Mutating a minibinder against an MmcQ/YjbR family protein

The target is an MmcQ/YjbR family DNA-binding protein from Chitinophagaceae.

Target sequence: MELEVLRNACLVLKGAQEEIKWEHDLAYTIGGKMFCVTSIEGPHSFSCKVPDERFEELTQVPGIEPAPYLARAKWVLVTPECNWKTSQKLDLARESYRLVGAKLTKKQKTELGLL

Starting binder: SPALLKEFKKQLLPIVKKRLKKLIKQFEKQGIKLSEAQLAIVNERVMKELNETAEDAVSSPQEDDNKVDPDLLQWAATKVMNVAAFKIRKLAAQ

The two are predicted to dock like this:
Amino acid sequence: MELEVLRNACLVLKGAQEEIKWEHDLAYTIGGKMFCVTSIEGPHSFSCKVPDERFEELTQVPGIEPAPYLARAKWVLVTPECNWKTSQKLDLARESYRLVGAKLTKKQKTELGLL
Amino acid sequence: SPALLKEFKKQLLPIVKKRLKKLIKQFEKQGIKLSEAQLAIVNERVMKELNETAEDAVSSPQEDDNKVDPDLLQWAATKVMNVAAFKIRKLAAQ
Repeated sequence: MELEVLRNACLVLKGAQEEIKWEHDLAYTIGGKMFCVTSIEGPHSFSCKVPDERFEELTQVPGIEPAPYLARAKWVLVTPECNWKTSQKLDLARESYRLVGAKLTKKQKTELGLL
Repeated sequence: SPALLKEFKKQLLPIVKKRLKKLIKQFEKQGIKLSEAQLAIVNERVMKELNETAEDAVSSPQEDDNKVDPDLLQWAATKVMNVAAFKIRKLAAQ
């Protein structure tokens, strides 16, 4: 999957922003909280939060693994080895946006137009 | 929470300081020896990043834990060291 495809799918989500982090990473955020992280360069792996109850099944998929150091937080890394359709991979990023966004305060949700 | 963030930074600082010492020694073995002024610049950048990355760790990746997660300390330390290494290489290239 091309970086521009991931970028466009994340940035069309209401209130989503892009930030350069740690010199080489792109973080997509909602209300200042990361929901999807990828590298500016190189292989187009991305990490995102998944529902707690789906973590074990998702990490059994070839090319999807626990995100390094973030397994307890229920983040996965989707690698280029994952042969899912692009739309299925992007659905994981969209679900991450919803999960992370749901934990914002009501004040933050109101300010961002996320009723 | 502000209390969780404060405790996270408190535990992250010694990890980062120890790893930074090792990183600087590794660069010296490669022939890159920083001046005192350059080391001060690296330390300042590392401290700034420590604060920012601690905020990211507490708010975004782990969510809703009242305790400092040791895995997230390692995650944060790794990200801070990537920034440190980049800064050292940049100063050495000047």

All structures and binding outcomes here are computed, and none has been measured.

What does p.Lys79His, in the binder's third helix, do to the starting design? It brings a large predicted loss. Lys79 lies against target Trp22 and forms a salt bridge with target Asp25, whereas the variant cannot be placed reliably. Histidine, shorter and mostly uncharged, probably cannot do both jobs.

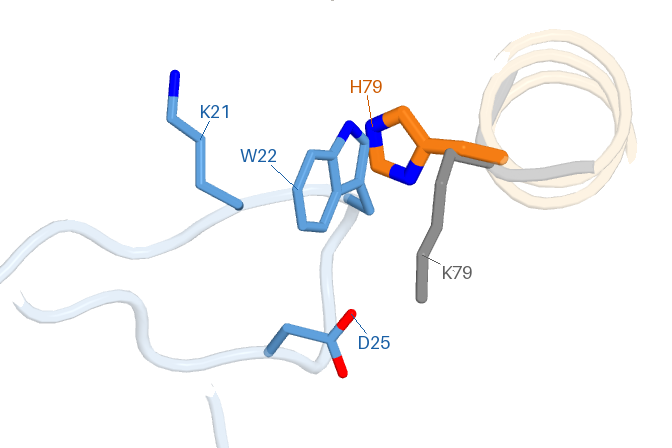
The p.Lys79His variant is laid onto the earlier pose, with the old side chain gray, the new one orange, and target Lys21, Trp22 and Asp25 blue. Each close-up shows one of several predicted models, with close polar atoms joined by dashes; the text follows the consensus of the predictions, so the two can differ.

How does the binder fare with p.Glu36Lys in helix 2 and p.Glu63Arg in the following loop? The pair gives a large predicted gain and becomes the working design. Neither glutamate has a steady target contact, nor does Lys36, but Arg63 rests against target Arg72 and Ala73. Arginines can stack despite their like charges, which may help here, though neither mutation is tested alone.

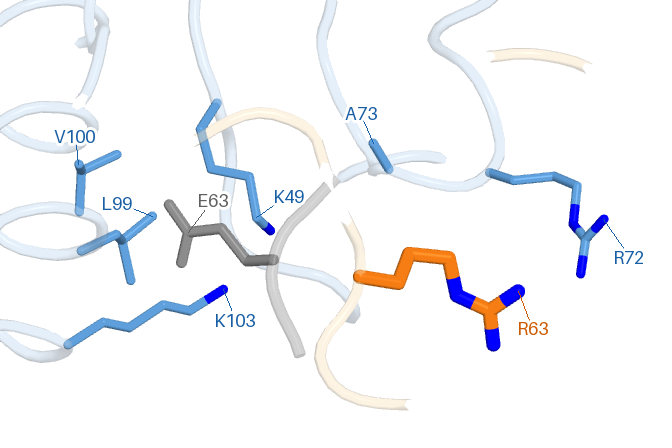
The p.Glu63Arg site is shown with target Arg72, Ala73 and Lys103.

What follows from p.Ser60Glu in helix 2 together with p.Lys79Phe? They are predicted to diminish binding greatly. Binder Ser60 sits against target Lys33 and Met34, hydrogen bonding to the latter's backbone. The variant has no dependable pose, but glutamate may crowd that spot, and phenylalanine cannot form a salt bridge with target Asp25.

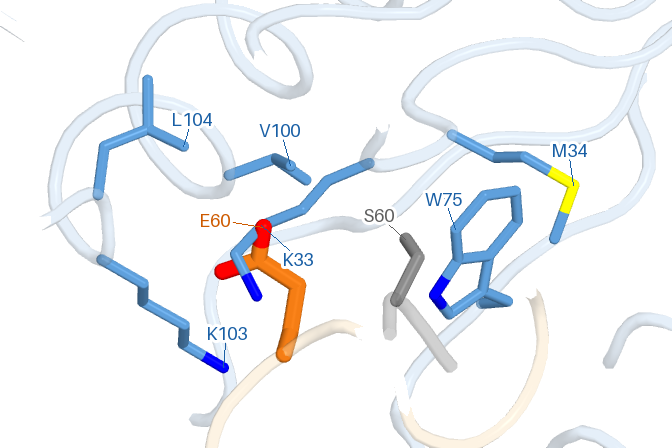
Overlaid on the earlier pose, p.Ser60Glu appears with target Lys33 and Met34.

Does replacing prolines, through p.Pro61Glu in helix 2 and p.Pro70Gln in helix 3, help or hurt? The predicted loss is large. Pro61 nestles against target Met34 and Leu70, while Glu61 only grazes target Ala73, and binder Ser60 loses its hold too. Gln70 gives up a faint touch on target Arg72, which gains a salt bridge to binder Asp71. Putting a charge beside a hydrophobic patch is a plausible cause.

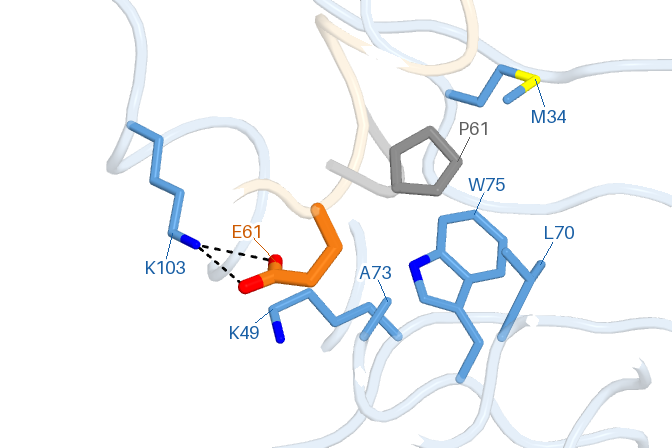
Target Met34, Leu70 and Ala73 are drawn around p.Pro61Glu.

What if a round combines p.Ser60Met, p.Gln74Met and p.Lys79Val? Binding is predicted to diminish sharply, and no trustworthy placement emerges. Binder Gln74, in helix 3, had leaned on target Tyr69. The nonpolar replacements also remove the hydroxyl of Ser60 and the charge of Lys79, so blame cannot be apportioned.

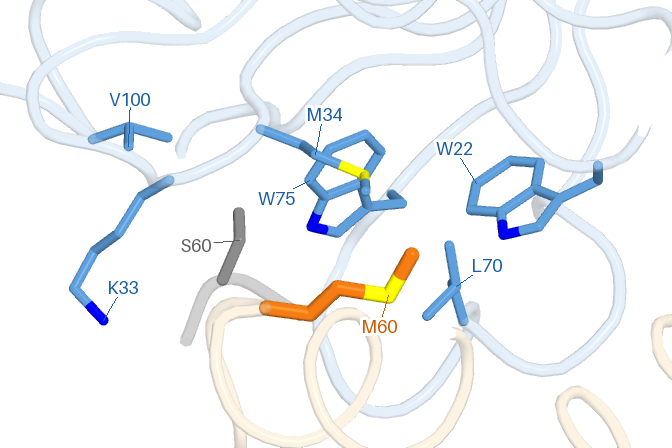
This view of p.Ser60Met includes target Lys33, Met34 and Leu70.

How do p.Ser60Asp, p.Asp64Leu and p.Lys79Asn compare with the working design? They produce a large predicted loss, leaving the pose uncertain. Binder Asp64, in the loop, had paired with target Lys103. Leucine cannot keep that salt bridge, nor asparagine the one to target Asp25, and Asp60 may be unwelcome beside target Met34.

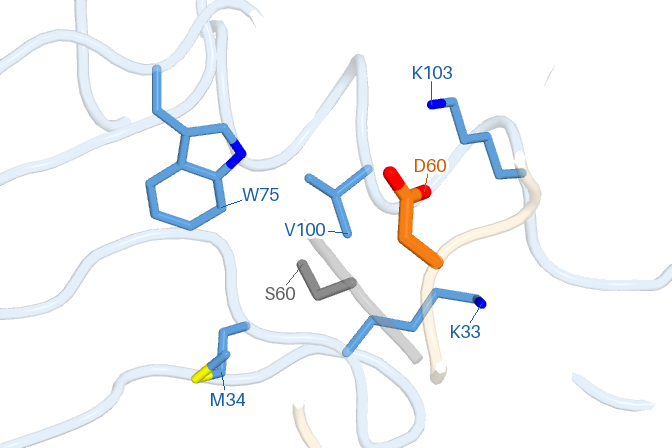
The p.Ser60Asp variant is superimposed on the earlier pose near target Lys33, Met34 and Lys103.

What comes of p.Gln11Glu, p.Ser60Asn and p.Arg63Gln? The result is a large predicted loss. Binder position 11, in helix 1, has no lasting target contact either way. Asn60 trades the serine's contacts for a brush with target Leu70, and Gln63 lets go of target Arg72 and Ala73. Binder Asp56 and Pro61 also lose packing, suggesting that this whole stretch loosens.

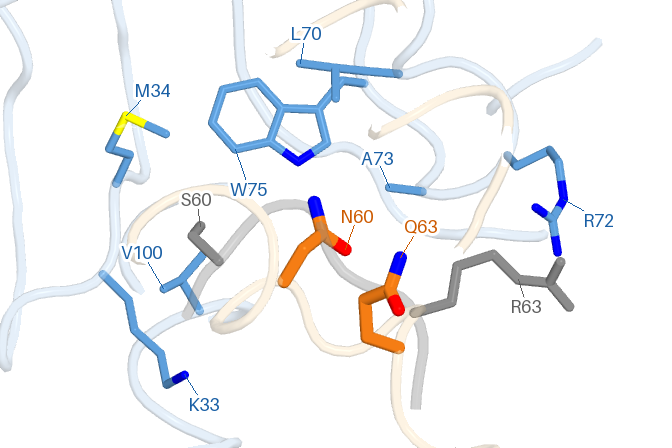
Both p.Ser60Asn and p.Arg63Gln are shown with target Met34, Leu70 and Arg72.

What is the effect of p.Glu49Asp and p.Thr53Ile in helix 2, plus p.Arg63Lys? Together they are predicted to diminish binding substantially. Glu49 and Thr53 both hydrogen bond to target Trp22; the shorter Asp49 loses contact, and Ile53 keeps only packing. Lys63 leaves the target, and binder Trp75 parts from target Met34. A new hydrogen bond from binder Asp56 to target Trp22 apparently cannot compensate.

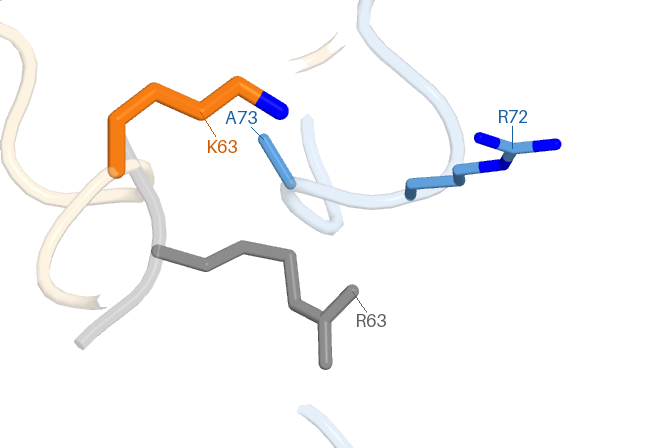
Target Arg72 and Ala73 accompany p.Arg63Lys.

Where do p.Arg63Gln, p.Pro70Glu and p.Lys87Met take the design? They lead to a large predicted loss. Gln63 and Glu70 no longer reach target Arg72, while position 87, in helix 3, makes no steady contact before or after. Binder Ser60 loses its hydrogen bond to target Met34. These losses seem to outweigh new contacts from binder Glu49, Gln62 and Asp71.

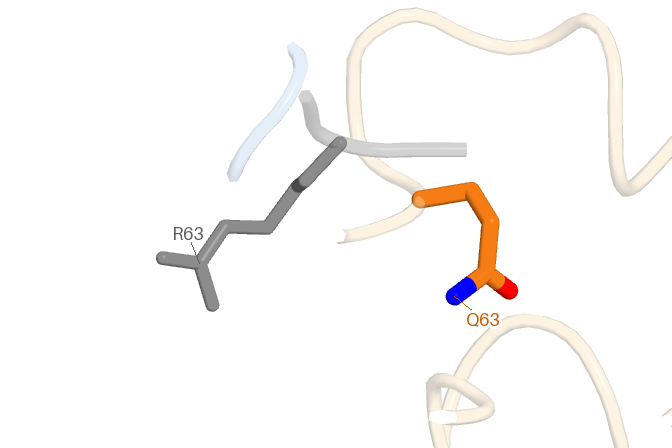
For p.Arg63Gln, the old binder is laid onto the new pose, with no target residue near enough to draw.

How does p.Asp56Glu, in helix 2, perform alone? It causes a large predicted loss. Asp56 forms a salt bridge with target Lys21 and rests on target Trp22, but the variant finds no reliable arrangement. Since the charge is unchanged, the extra methylene probably spoils the fit.

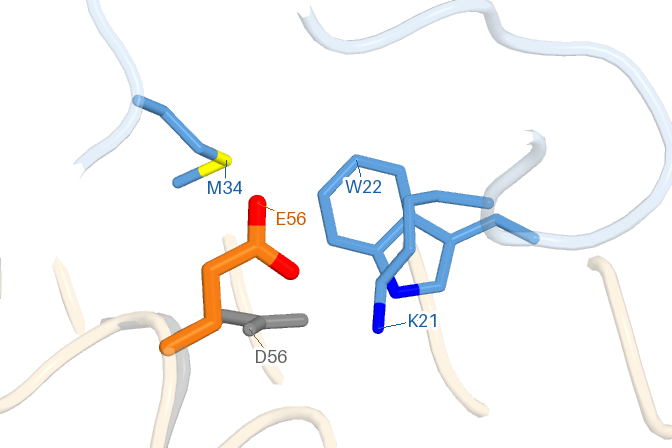
On the earlier pose, p.Asp56Glu is overlaid beside target Lys21, Trp22 and Met34.

And what about p.Lys79Gln by itself? It is predicted to diminish binding greatly, with no convincing pose. Glutamine is polar and fairly long, but neutral, which suggests that the lysine's salt bridge with target Asp25 matters.

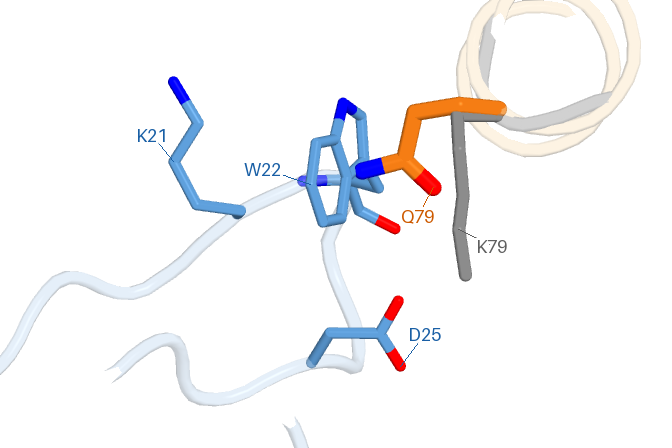
Target Lys21, Trp22 and Asp25 frame p.Lys79Gln, placed on the earlier pose.

What happens with p.Val58Leu in helix 2 and p.Asn82Ser and p.Lys87Met in helix 3? This round yields a predicted gain, and all three enter the working design. Binder positions 58 and 87 have no steady target contact, and position 82 only skims target Trp22 in either form, so their own contacts do not explain the result. The effect may be indirect, as binder Glu49 now packs against target Trp22 and binder Asp71 pairs with target Arg72.

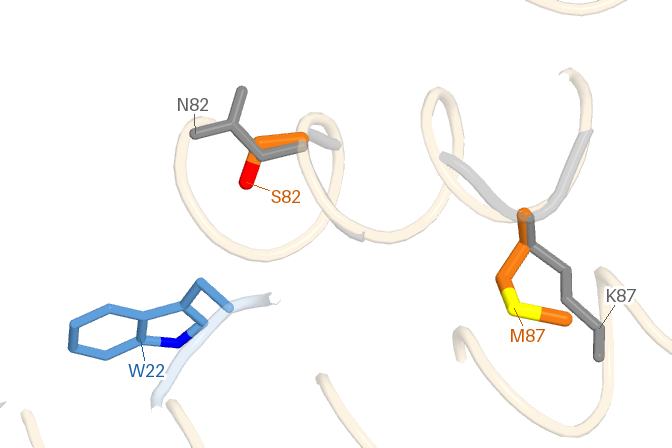
The p.Asn82Ser and p.Lys87Met sites appear with target Trp22.

How does the binder respond to p.Trp75Ile in helix 3? It suffers a large predicted loss. Binder Trp75 spans target Trp22, Met34, Tyr69 and Leu70. With isoleucine the pose changes, and the side chain loses Tyr69 while meeting the target's own Trp75. The broad indole ring likely helps set the binder's orientation.

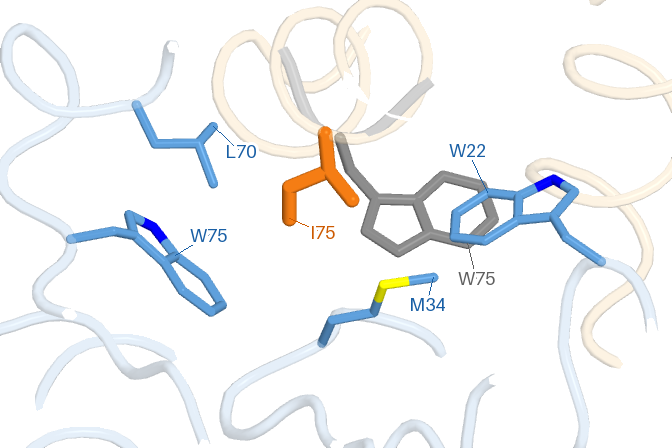
With the old binder laid onto the new pose, p.Trp75Ile is seen among target Trp22, Met34, Leu70 and Trp75.

What does p.Pro61Phe do at the end of helix 2? It is predicted to boost binding and joins the working design. Pro61 by now packs only against target Leu70, whereas Phe61 also reaches target Met34, Ala73 and Trp75. Filling this hydrophobic patch appears to be worth more than the packing lost by binder Asp56, Ser60 and Arg63.

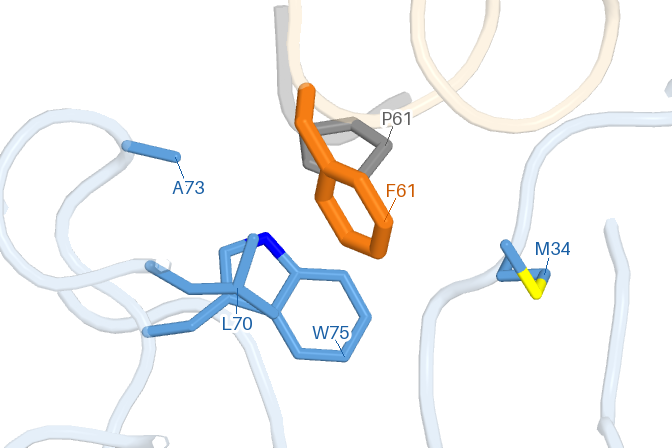
Target Met34, Leu70, Ala73 and Trp75 surround p.Pro61Phe.

What results from pairing p.Phe61Tyr with p.Arg63Lys? Predicted binding is about unchanged, so the working design stands. Tyr61 keeps the phenylalanine's partners, as expected of a similar ring. Lys63 stays against target Arg72 and adds a salt bridge to target Asp52, perhaps offset by binder Asp71 losing its bridge to Arg72.

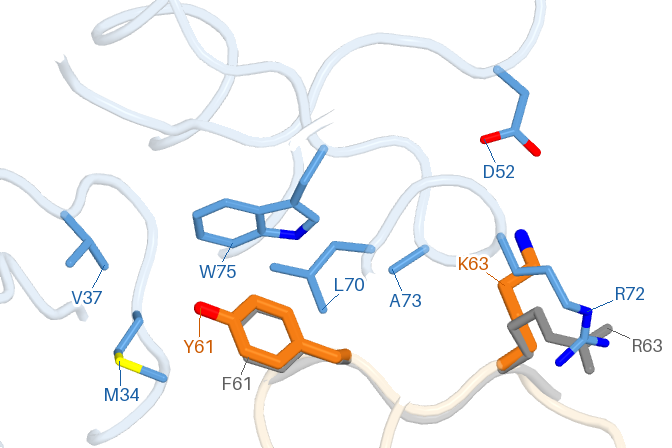
Here p.Phe61Tyr and p.Arg63Lys are drawn with target Met34, Asp52, Leu70 and Arg72.

How does p.Leu72Tyr, in helix 3, affect the design? Predicted binding stays roughly level, and the mutation is not kept. Leu72 only brushes target Tyr69 and Leu70, while Tyr72 settles against target Leu70 and Ala73 and hydrogen bonds to the latter's backbone. The contacts do not explain why no gain follows.

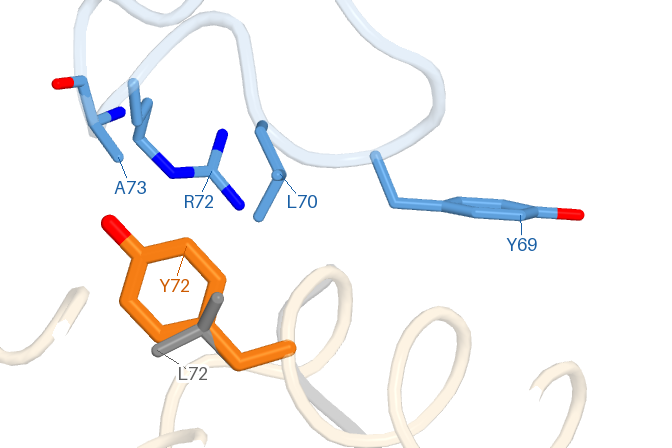
The p.Leu72Tyr site is shown beside target Tyr69, Leu70, Arg72 and Ala73.

What do p.Lys79Thr, p.Ser82Phe and p.Phe86His do along helix 3? They bring a large predicted loss. Thr79 still touches target Trp22 but lacks the salt bridge to target Asp25. Phe82 makes no steady contact, and His86 lies against target Glu23 as Phe86 did. Binder Thr53 also loses its hydrogen bond to target Trp22. The missing lysine is a likely contributor, though this round does not isolate it.

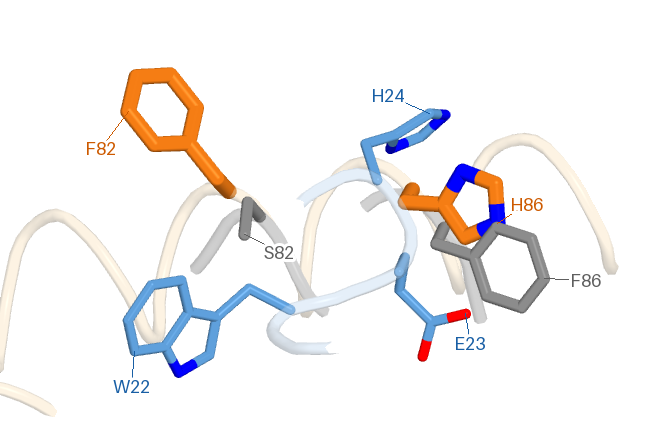
Target Trp22, Glu23 and His24 are drawn with p.Phe86His and p.Ser82Phe.

The best design carries p.Glu36Lys, p.Val58Leu, p.Pro61Phe, p.Glu63Arg, p.Asn82Ser and p.Lys87Met, for a large predicted gain over the start and a confidently modelled interface.

Final binder: SPALLKEFKKQLLPIVKKRLKKLIKQFEKQGIKLSKAQLAIVNERVMKELNETAEDALSSFQRDDNKVDPDLLQWAATKVMSVAAFMIRKLAAQ

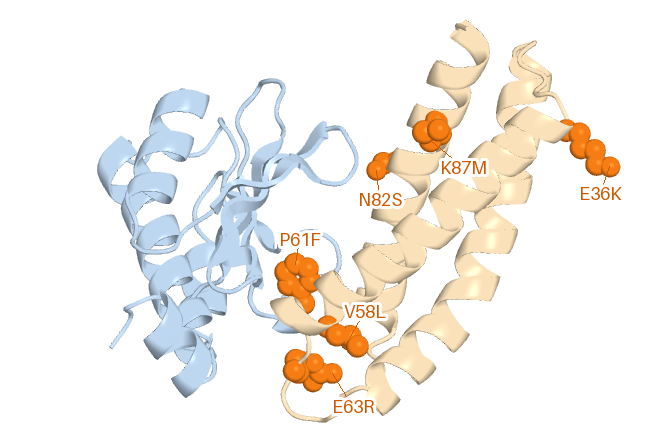
The whole final complex shows the target in pale blue, the binder in pale orange, and side chains that differ from the start as orange spheres.

The predictions favor aromatic rings on the target's hydrophobic surface around Met34 and Leu70: tryptophan at binder position 75, and phenylalanine or perhaps tyrosine at 61. They also favor enclosing target Trp22, with hydrogen bonds from binder Glu49 and Thr53 and packing from binder Trp75, Lys79 and Val83.

Around this core, they favor lysine at binder position 79 for target Asp25 and aspartate at 56 for target Lys21. A small serine at 60 and arginine at 63 also appear to suit the site, though these are only changed alongside other residues, and lysine at 63 is tolerated in one setting. Binder Gln74 and Phe86 add packing, while salt bridges from binder Arg45 to target Glu23, and from binder Asp69 and Asp71 to target Arg72, are modelled but never probed directly.

In the binder, the predictions argue against removing the charge at 79, lengthening the acid at 56 or replacing the ring at 75 with a smaller side chain and, less certainly, against enlarging position 60 or placing an acid at 61.